Researcher: The target is the UPF0102 protein C7438_1353 from Bacillota: MRAFETGRLGEALARRYLEERGYRIVGQNIRFRFGEIDLVATRDDYLVFVEVKTRRREGNFGTGREAVTPRKSSRLVRLAQAYVLRYGCDGRRIRFDVIEVVLDVRRRKARVLHLPNAFEM

The starting binder is an antibody Fv: VH: EVQLVQSGAEVKKPGESLKISCKGSGYTFTQEWIGWVRQMPGKGLEWMGIIDTLFDDTRYSPSFQGQVTISADKSITTAYLQWSSLKASDTAMYYCAREAWISYVDVYDLWGQGTLVTVSS VL: DIVMTQTPLSSPVTLGQPASISCRSSQSLVDSEGYTYLSWLQQRPGQPPRLLIYEASNRFSGVPDRFSGSGAGTDFTLKISRVEAEDVGVYYCMQAFEEPYTFGGGTKVEIK

Structure prediction before any mutation:
């Protein structure tokens, strides 16, 4: 599976994951001149900007064990500000989440790790 | 309390249908997978198959493909194992087990109490 | 299918003495990221299996420290440093490296 197709699958799985947990997806692949927001979701009093990181776990090749470490992204913060300027936040609190999607090709499994509130503005 | 609670013991005749249940509670049901394991009287453990409770993907051991149906109803956090026509050789203890993702490894970390199925004429 | 071979089939042991159980897989259980898909399960008489060790050597929560796992690749060992009466039961190794998941034949630990 090529990288483009892997990223699309990862975003679809992340979207399904959130929907199953009561999130409403209000935006997907929201583009601005300086970047794109993978997913925008609401639940309760939160407007949540989601970065989806997708990787493949394959056969005999790899770089060792990997883990998602939350890092502040100035690009995602700027994109969120642009989103709120264009669409509003409807009084909701802003949250930034990271979702890691691990595609285990050999075992034909997908696992989704959701890191709510991964960083602050 | 995190637990898997299975339906009660069954006594059946050959040719009858049966659906046994495994209710997960105390955790997010769609976060983890549910597998089924058979233990014939006085014998070891045999993996029957597994269901991805988030994406509804079901897979079977080749030994059980076409012999049973694994399903889930996420609205009541319950997985099922089903036979359309029981045989005497289906007499066994049946366990459900949760396959959790612990530190990036899939592990059967929680087991139901078992359902004894007795099939005799 | 990955064949899991357990020895011994039976391990009678004197209370307070150690027990050692061996498990060999027909192929490596280590994935491309270095994770080992080997678990050890305990089944006490009349009870369901319970997890003792995952990833070959990691003790699961609530499992006494007298249980330890070791090994890599295809050869794995479960040790009980001092056997207690509650340790009577059948022990299984289990691989989740590839479907179908498979178990060892079991090792019965009993007090002599």
């Amino acid at each position: 599976m090529r990288a483009f197709e892997t990223g699309r699958l990862g975003e679809a799985l992340a979207r399904r994951y959130l929907e199953e947990r009561g999130y409403r997806i209000v935006g997907q692949n929201i583009r601005f001149r300086f970047g794109e927001i993978d997913l925008v979701a609401t639940r309760d009093d939160y407007l949540v900007f989601v970065e989806v990181k997708t990787r493949r776990r394959e056969g005999n090749f790899g770089t060792g064990r990997e883990a998602v470490t939350p890092r502040k992204s100035s690009r995602l913060v700027r994109l969120a500000q642009a989103y709120v300027l264009r669409y509003g936040c409807d009084g909701r609190r802003i949250r930034f989440d990271v979702i890691e999607v691990v595609l285990d090709v050999r075992r034909r499994k997908a696992r989704v790790l959701h890191l709510p509130n991964a960083f602050e503005m | 309390e995190v637990q898997l609670v299975q339906s009660g013991a069954e006594v059946k005749k050959p040719g009858e249908s049966l659906k046994i249940s495994c209710k997960g509670s105390g955790y997010t049901f769609t976060q983890e997978w549910i597998g089924w394991v058979r233990q014939m009287p006085g014998k070891g453990l045999e993996w029957m198959g597994i269901i991805d409770t988030l994406f509804d993907d079901t897979r079977y051991s080749p030994s059980f493909q076409g012999q049973v149906t694994i399903s889930a109803d996420k609205s009541i956090t319950t997985a099922y194992l089903q036979w359309s026509s029981l045989k005497a050789s289906d007499t066994a203890m049946y366990y459900c087990a949760r396959e959790a993702w612990i530190s990036y490894v899939d592990v059967y970390d929680l087991w139901g109490q078992g359902t004894l199925v007795t099939v005799s004429s | 299918d990955i064949v899991m071979t357990q020895t011994p089939l039976s391990s009678p042991v004197t209370l307070g003495q150690p027990a050692s159980i061996s498990c060999r897989s027909s192929q490596s259980l280590v994935d491309s990221e270095g994770y080992t898909y080997l678990s050890w399960l305990q089944q006490r008489p009349g009870q369901p299996p319970r997890l003792l060790i995952y990833e070959a050597s990691n003790r699961f929560s609530g499992v006494p420290d007298r249980f330890s796992g070791s090994g890599a690749g295809t050869d794995f060992t479960l040790k009980i440093s001092r056997v207690e009466a509650e340790d009577v039961g059948v022990y299984y190794c289990m691989q989740a490296f590839e479907e179908p998941y498979t178990f060892g034949g079991g090792t019965k630990v009993e007090i002599k």

Where do they meet?

Modeller: The site includes a helix carrying L13, R16, Y17, E20 and R21, a largely looped stretch from R55 to V68, and a segment from E100 to L113 rich in arginine and lysine. Target residues have no prefix, while H: and L: mark the antibody's heavy and light chains, each numbered sequentially. All structures and binding outcomes here are computational estimates, and none has been measured.

Researcher: What happens with H:T28Y and H:Q31S, both in CDR-H1?

Modeller: Predicted affinity is higher, and this mutant becomes the running best. Threonine only grazes R21, whereas the larger tyrosine rests against it. H:S31 gives up glutamine's hydrogen bond to Y17 but keeps those to R21 and, through its backbone, R111. The added packing may explain the gain, though neither swap is tested alone.

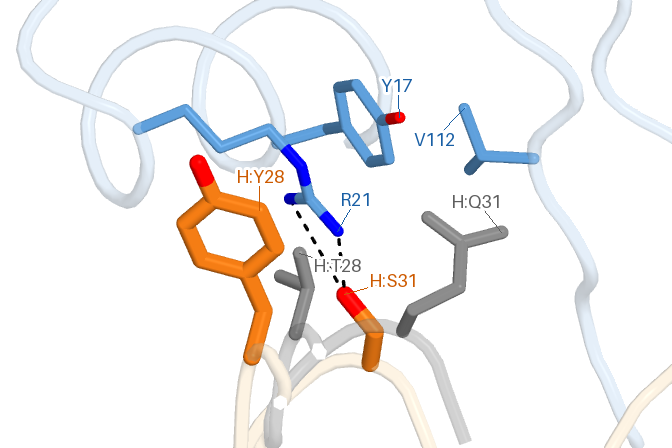
H:Q31S and H:T28Y near Y17 and R21, with old side chains gray, new ones orange and target residues blue. These views use one predicted model apiece and draw its polar contacts as dashes; the text follows the consensus of the predictions, so the two can differ.

Researcher: And H:R59H with H:A100I?

Modeller: The calculation disfavors it. In CDR-H2, histidine removes a positive charge close to R108 and K109, and hydrogen-bonds to the backbone of R108 instead of R107. In CDR-H3, isoleucine makes as little contact with R111 as alanine does. The cost may lie nearby, where H:E99 loses its salt bridge to R107 and H:S31 its backbone bond to R111.

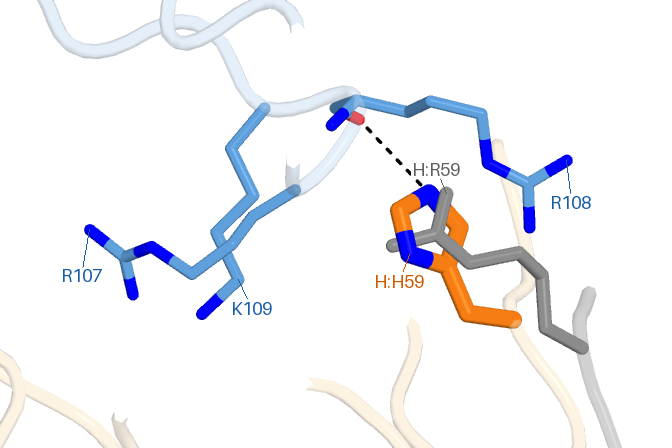
H:R59H beside R107, R108 and K109.

Researcher: How about H:W33Q and H:Y104D?

Modeller: Predicted affinity is far lower. In the running best, H:W33 lies against K109, and H:Y104 in CDR-H3 hydrogen-bonds to E100 and, by its backbone, R57. Aspartate would replace a ring with a negative charge near acidic E100, but the mutant cannot be placed reliably, so repulsion is only a guess.

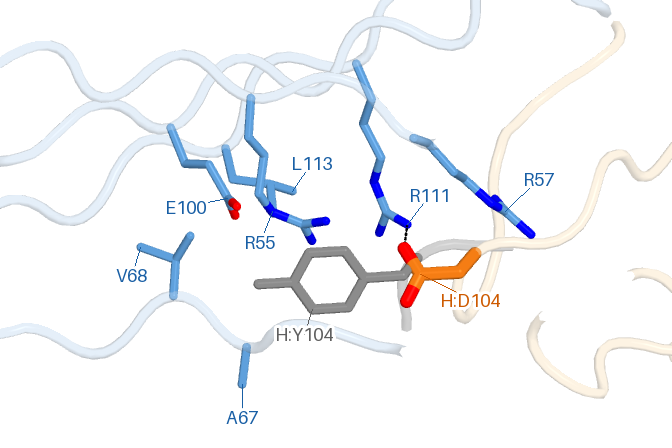
H:Y104D among R57, A67, V68 and E100.

Researcher: What if H:Y104D is paired with L:E33D instead?

Modeller: This too is strongly disfavored, again without a trustworthy structure. L:E33 in CDR-L1 forms salt bridges with R55 and R57, which a shorter aspartate might struggle to reach. H:Y104D is common to both mutants and is the natural suspect, although their other swaps could also hurt.

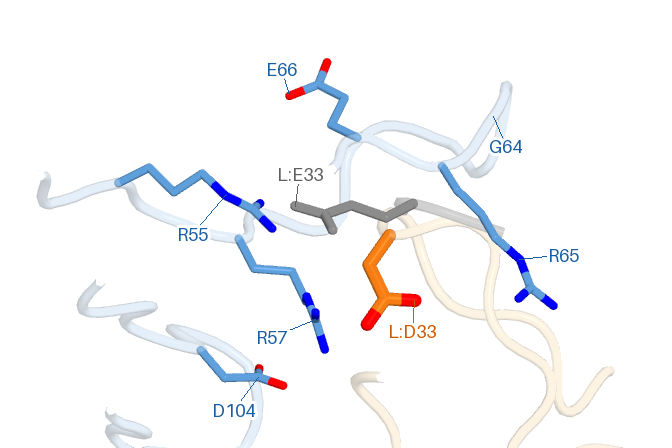
L:E33D overlaid on the earlier pose, near R55, R57 and R65.

Researcher: What do L:E55Q and L:F97D do?

Modeller: Predicted affinity is about the same, so the running best stays. Neutral glutamine in CDR-L2 forfeits the salt bridge to R65. In CDR-L3, aspartate trades phenylalanine's packing against R106 for a salt bridge, and adds a backbone hydrogen bond to R107. These changes may cancel, or each may matter little.

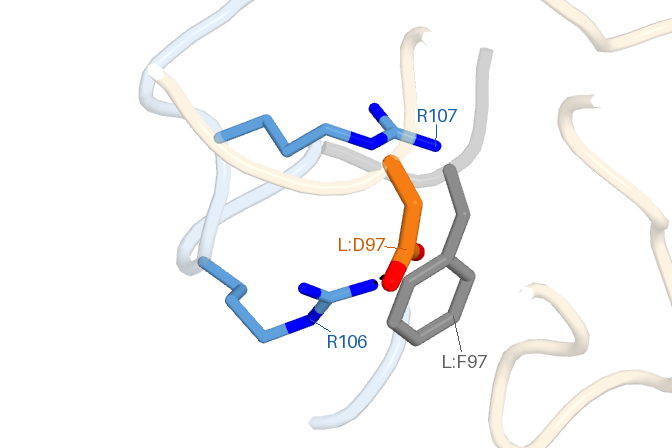
L:F97D next to R106 and R107.

Researcher: How does H:F55L with L:E33T fare?

Modeller: The calculation favors it, and both swaps carry forward. Leucine in CDR-H2 keeps the hydrophobic contact with L13 but leaves R16, which gains a hydrogen bond from the H:L54 backbone. L:T33 settles against E58, giving up the salt bridges to R55 and R57 but also removing a negative charge near E66. Either that relief or the adjusted fit on the helix could contribute.

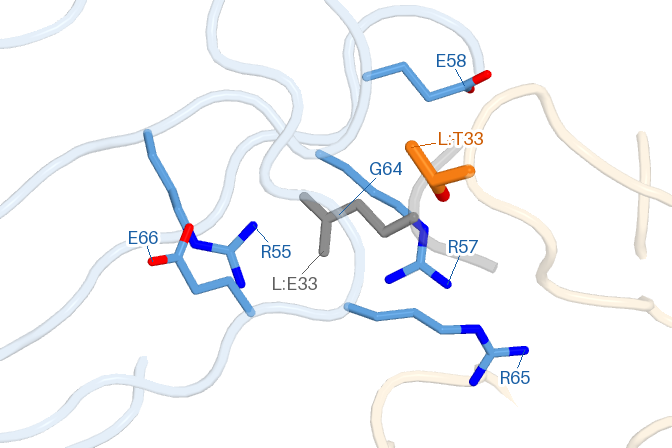
L:E33T with R55, R57, E58 and E66.

Researcher: Suppose two acids are shortened, with H:E32D and H:E99D.

Modeller: Predicted affinity is much lower. H:E32 normally pairs with R111, and H:E99 with R107 and K109. The mutant has no dependable pose, but since the charges are unchanged, I infer that glutamate's reach matters at one or both positions.

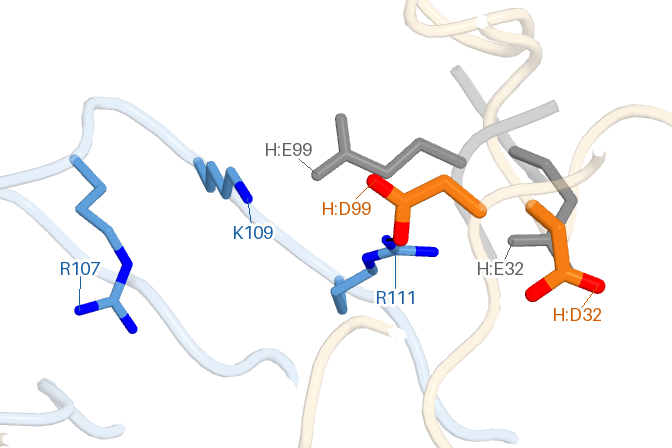
H:E99D and H:E32D by R107, K109 and R111.

Researcher: What about H:W33P and H:A100G?

Modeller: This mutant is favored and becomes the running best. Proline loses tryptophan's contact with K109 and only brushes R111, but H:L55 now meets K109. Glycine makes a backbone hydrogen bond to R111 that alanine lacks. Smaller residues with different backbone preferences may let these loops sit better against the target's strand.

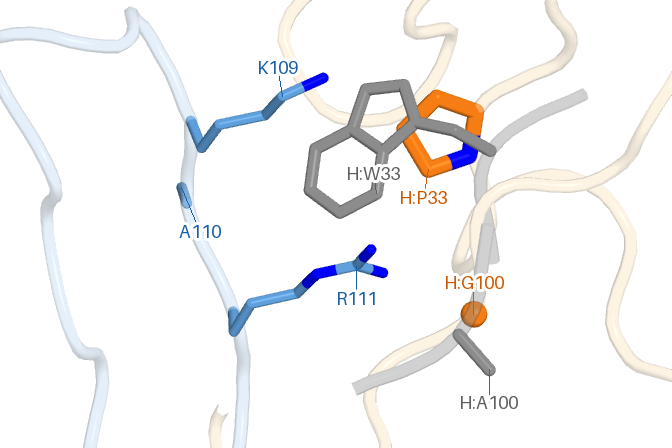
H:W33P and H:A100G alongside K109, A110 and R111.

Researcher: And H:Y28I together with the reversion L:T33E?

Modeller: Predicted affinity is lower, so neither is kept. Tyrosine by now touches both E20 and R21, while isoleucine reaches only R21. L:E33 recovers its salt bridges to R55 and R57 in place of threonine's contact with E58. Restoring attractive charge pairs evidently does not guarantee a better prediction.

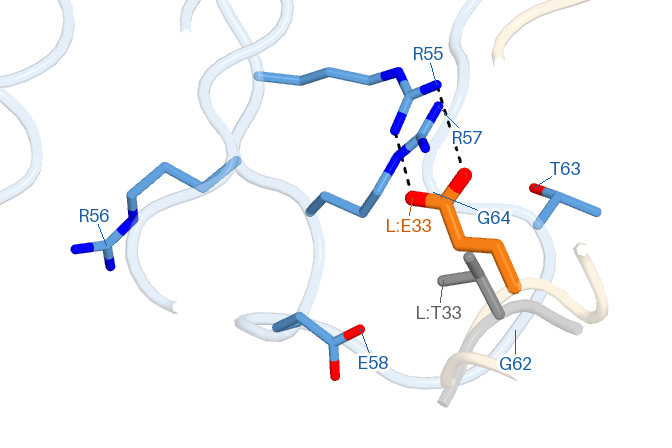
L:T33E amid R55, R57 and E58.

Researcher: What comes of H:F29N and L:E55H?

Modeller: They are heavily disfavored, and the antibody shifts on the target. H:F29's backbone bond to E20 gives way to asparagine contacts with target residues H114 and P116, while H:Y28 and H:T30 lose their contacts with R21 and E20. L:H55 loses the R65 salt bridge. Phenylalanine here commonly supports the shape of CDR-H1, so its removal may underlie the shift.

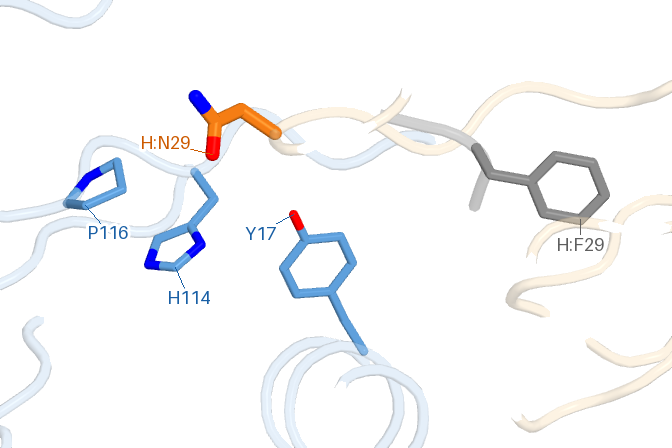
H:F29N near target Y17, H114 and P116, with the old binder overlaid on the new pose.

Researcher: How about H:F29R with H:S31V?

Modeller: Predicted affinity is far lower. Arginine scarcely reaches E20, and the backbone bond there disappears. Valine, lacking a hydroxyl, leans on E20 without serine's hydrogen bonds to E20 and R21. The backbone bond to R111 goes too, as does H:E32's salt bridge, suggesting a disturbance along CDR-H1.

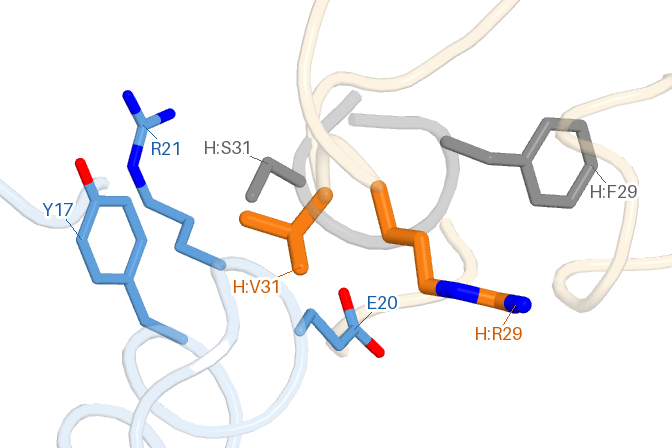
H:S31V and H:F29R facing Y17, E20 and R21.

Researcher: What happens with H:Y28E and L:T33R?

Modeller: The calculation strongly disfavors the pair and finds no convincing arrangement. Glutamate removes the ring lying against E20 and R21, and might repel E20. Arginine replaces a small neighbour of E58 with a long positive side chain near R57. Without a reliable structure, both explanations remain tentative.

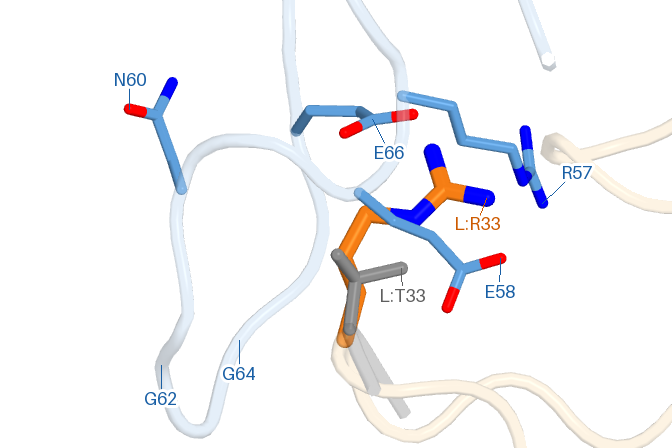
L:T33R overlaid on the earlier pose, near R57, E58 and E66.

Researcher: And H:T53I with H:L54F, in CDR-H2?

Modeller: Predicted affinity is higher, making this the running best. H:F54 retains leucine's contacts with L13 and R16 and extends to Y17 and V112, spanning helix and strand. H:I53, like threonine, hardly meets R16. Fuller coverage of this largely hydrophobic patch is the likeliest explanation, though isoleucine could help indirectly.

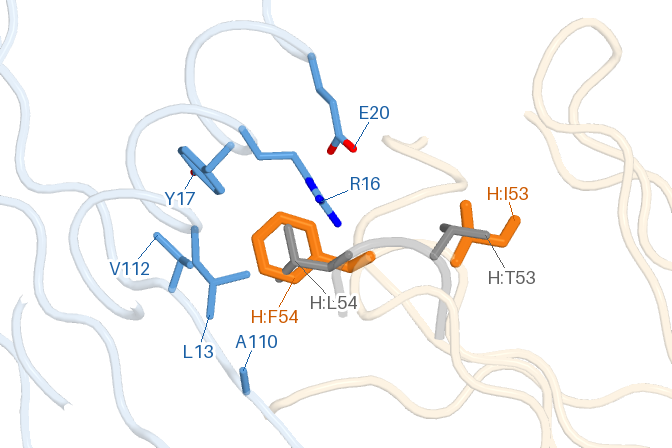
H:L54F and H:T53I with L13, R16, Y17 and V112.

Researcher: What do H:D106E and L:F97V give?

Modeller: Lower predicted affinity, so both are dropped. H:D106 in CDR-H3 forms salt bridges with R107 and R111, but the longer glutamate keeps only the one to R107. Valine loses phenylalanine's packing against R106, and its backbone bond moves to R107. Either loss could matter, and extra length in an acid need not help.

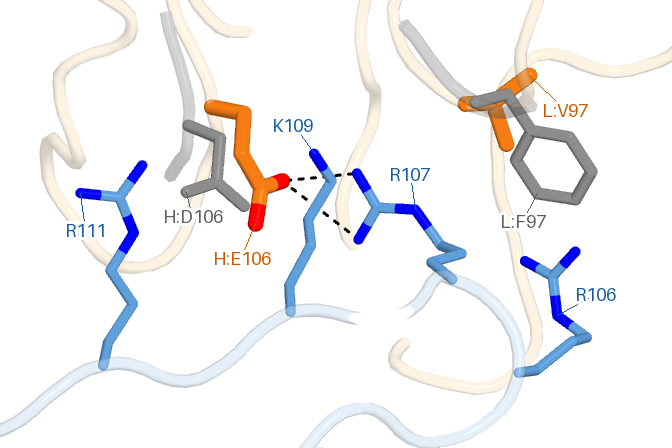
H:D106E and L:F97V around R106, R107, K109 and R111.

Researcher: How does H:Y28T with H:W101E compare?

Modeller: It is strongly disfavored. Threonine gives up most contact with R21, and glutamate loses tryptophan's packing against V102 and R111 without forming a salt bridge in return. H:E32 and H:E99 also lose their bridges to R111 and R107, respectively. A broad ring may suit this part of the basic surface better than another acid.

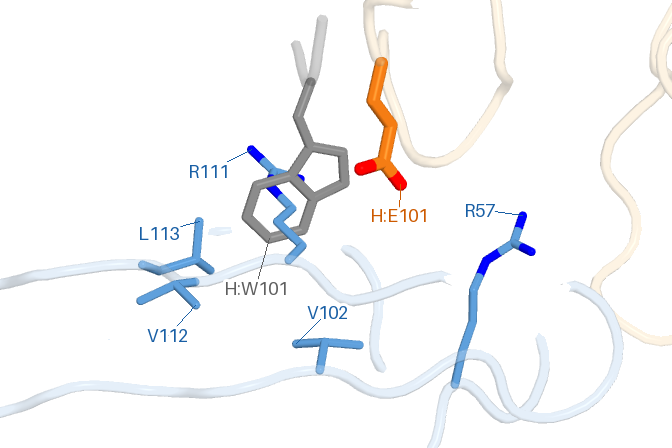
H:W101E near V102, R111 and L113.

Researcher: What about H:W101Y and L:S32N?

Modeller: Predicted affinity is essentially unchanged, and the running best stands. Tyrosine stays against R111 and touches L113 instead of V102. Asparagine preserves serine's hydrogen bonds to E58 and adds some packing there. Each swap seems to retain the chemistry its position uses.

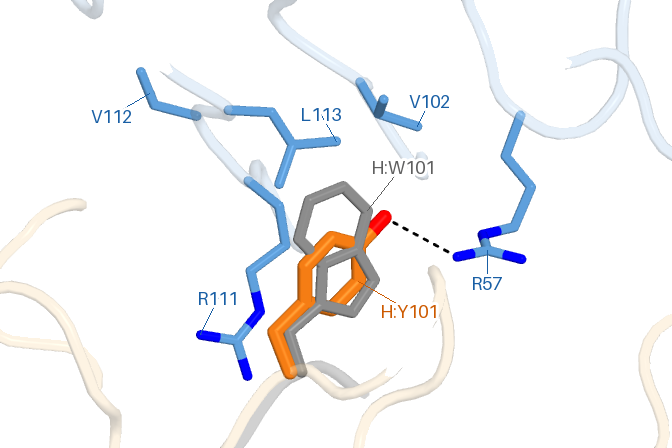
H:W101Y beside V102, R111 and L113.

Researcher: Which design comes out best overall?

Modeller: The one carrying H:T28Y, H:Q31S, H:W33P, H:T53I, H:L54F, H:F55L, H:A100G and L:E33T. Its predicted affinity is far higher than the starting antibody's, and its interface is modelled with confidence. Its sequence is: VH: EVQLVQSGAEVKKPGESLKISCKGSGYYFTSEPIGWVRQMPGKGLEWMGIIDIFLDDTRYSPSFQGQVTISADKSITTAYLQWSSLKASDTAMYYCAREGWISYVDVYDLWGQGTLVTVSS VL: DIVMTQTPLSSPVTLGQPASISCRSSQSLVDSTGYTYLSWLQQRPGQPPRLLIYEASNRFSGVPDRFSGSGAGTDFTLKISRVEAEDVGVYYCMQAFEEPYTFGGGTKVEIK

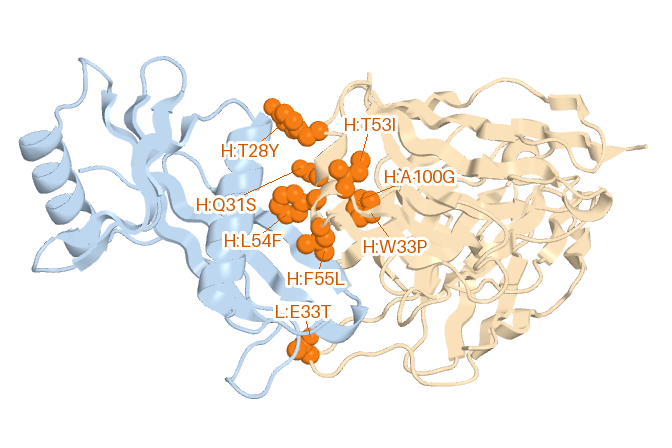
The whole final complex, with the target pale blue, the binder pale orange and side chains that differ from the start as orange spheres.

Researcher: So what does this target want from a binder?

Modeller: The predictions favor well-placed acids facing its basic segment: glutamate at H:32 for R111, glutamate at H:99 for R107 and K109, and aspartate at H:106 for R107 and R111. Around them they favor rings, with H:Y28 on R21, H:F54 between helix and strand, tryptophan or tyrosine at H:101 on R111, and H:Y104 hydrogen-bonding to E100. Leucine at H:55 covers L13, while compact residues suit H:31, H:33, H:100 and L:33. The light chain holds the R57 to R65 loop and reaches R106 and R107.

Because the swaps come in pairs, these individual preferences are inferences. The calculations argue against changing the length of those heavy-chain acids, replacing the rings at H:28, H:101 or H:104 with acids, or substituting polar residues for H:F29. Even on this positively charged site, they favor fit and reach over simply adding negative charge.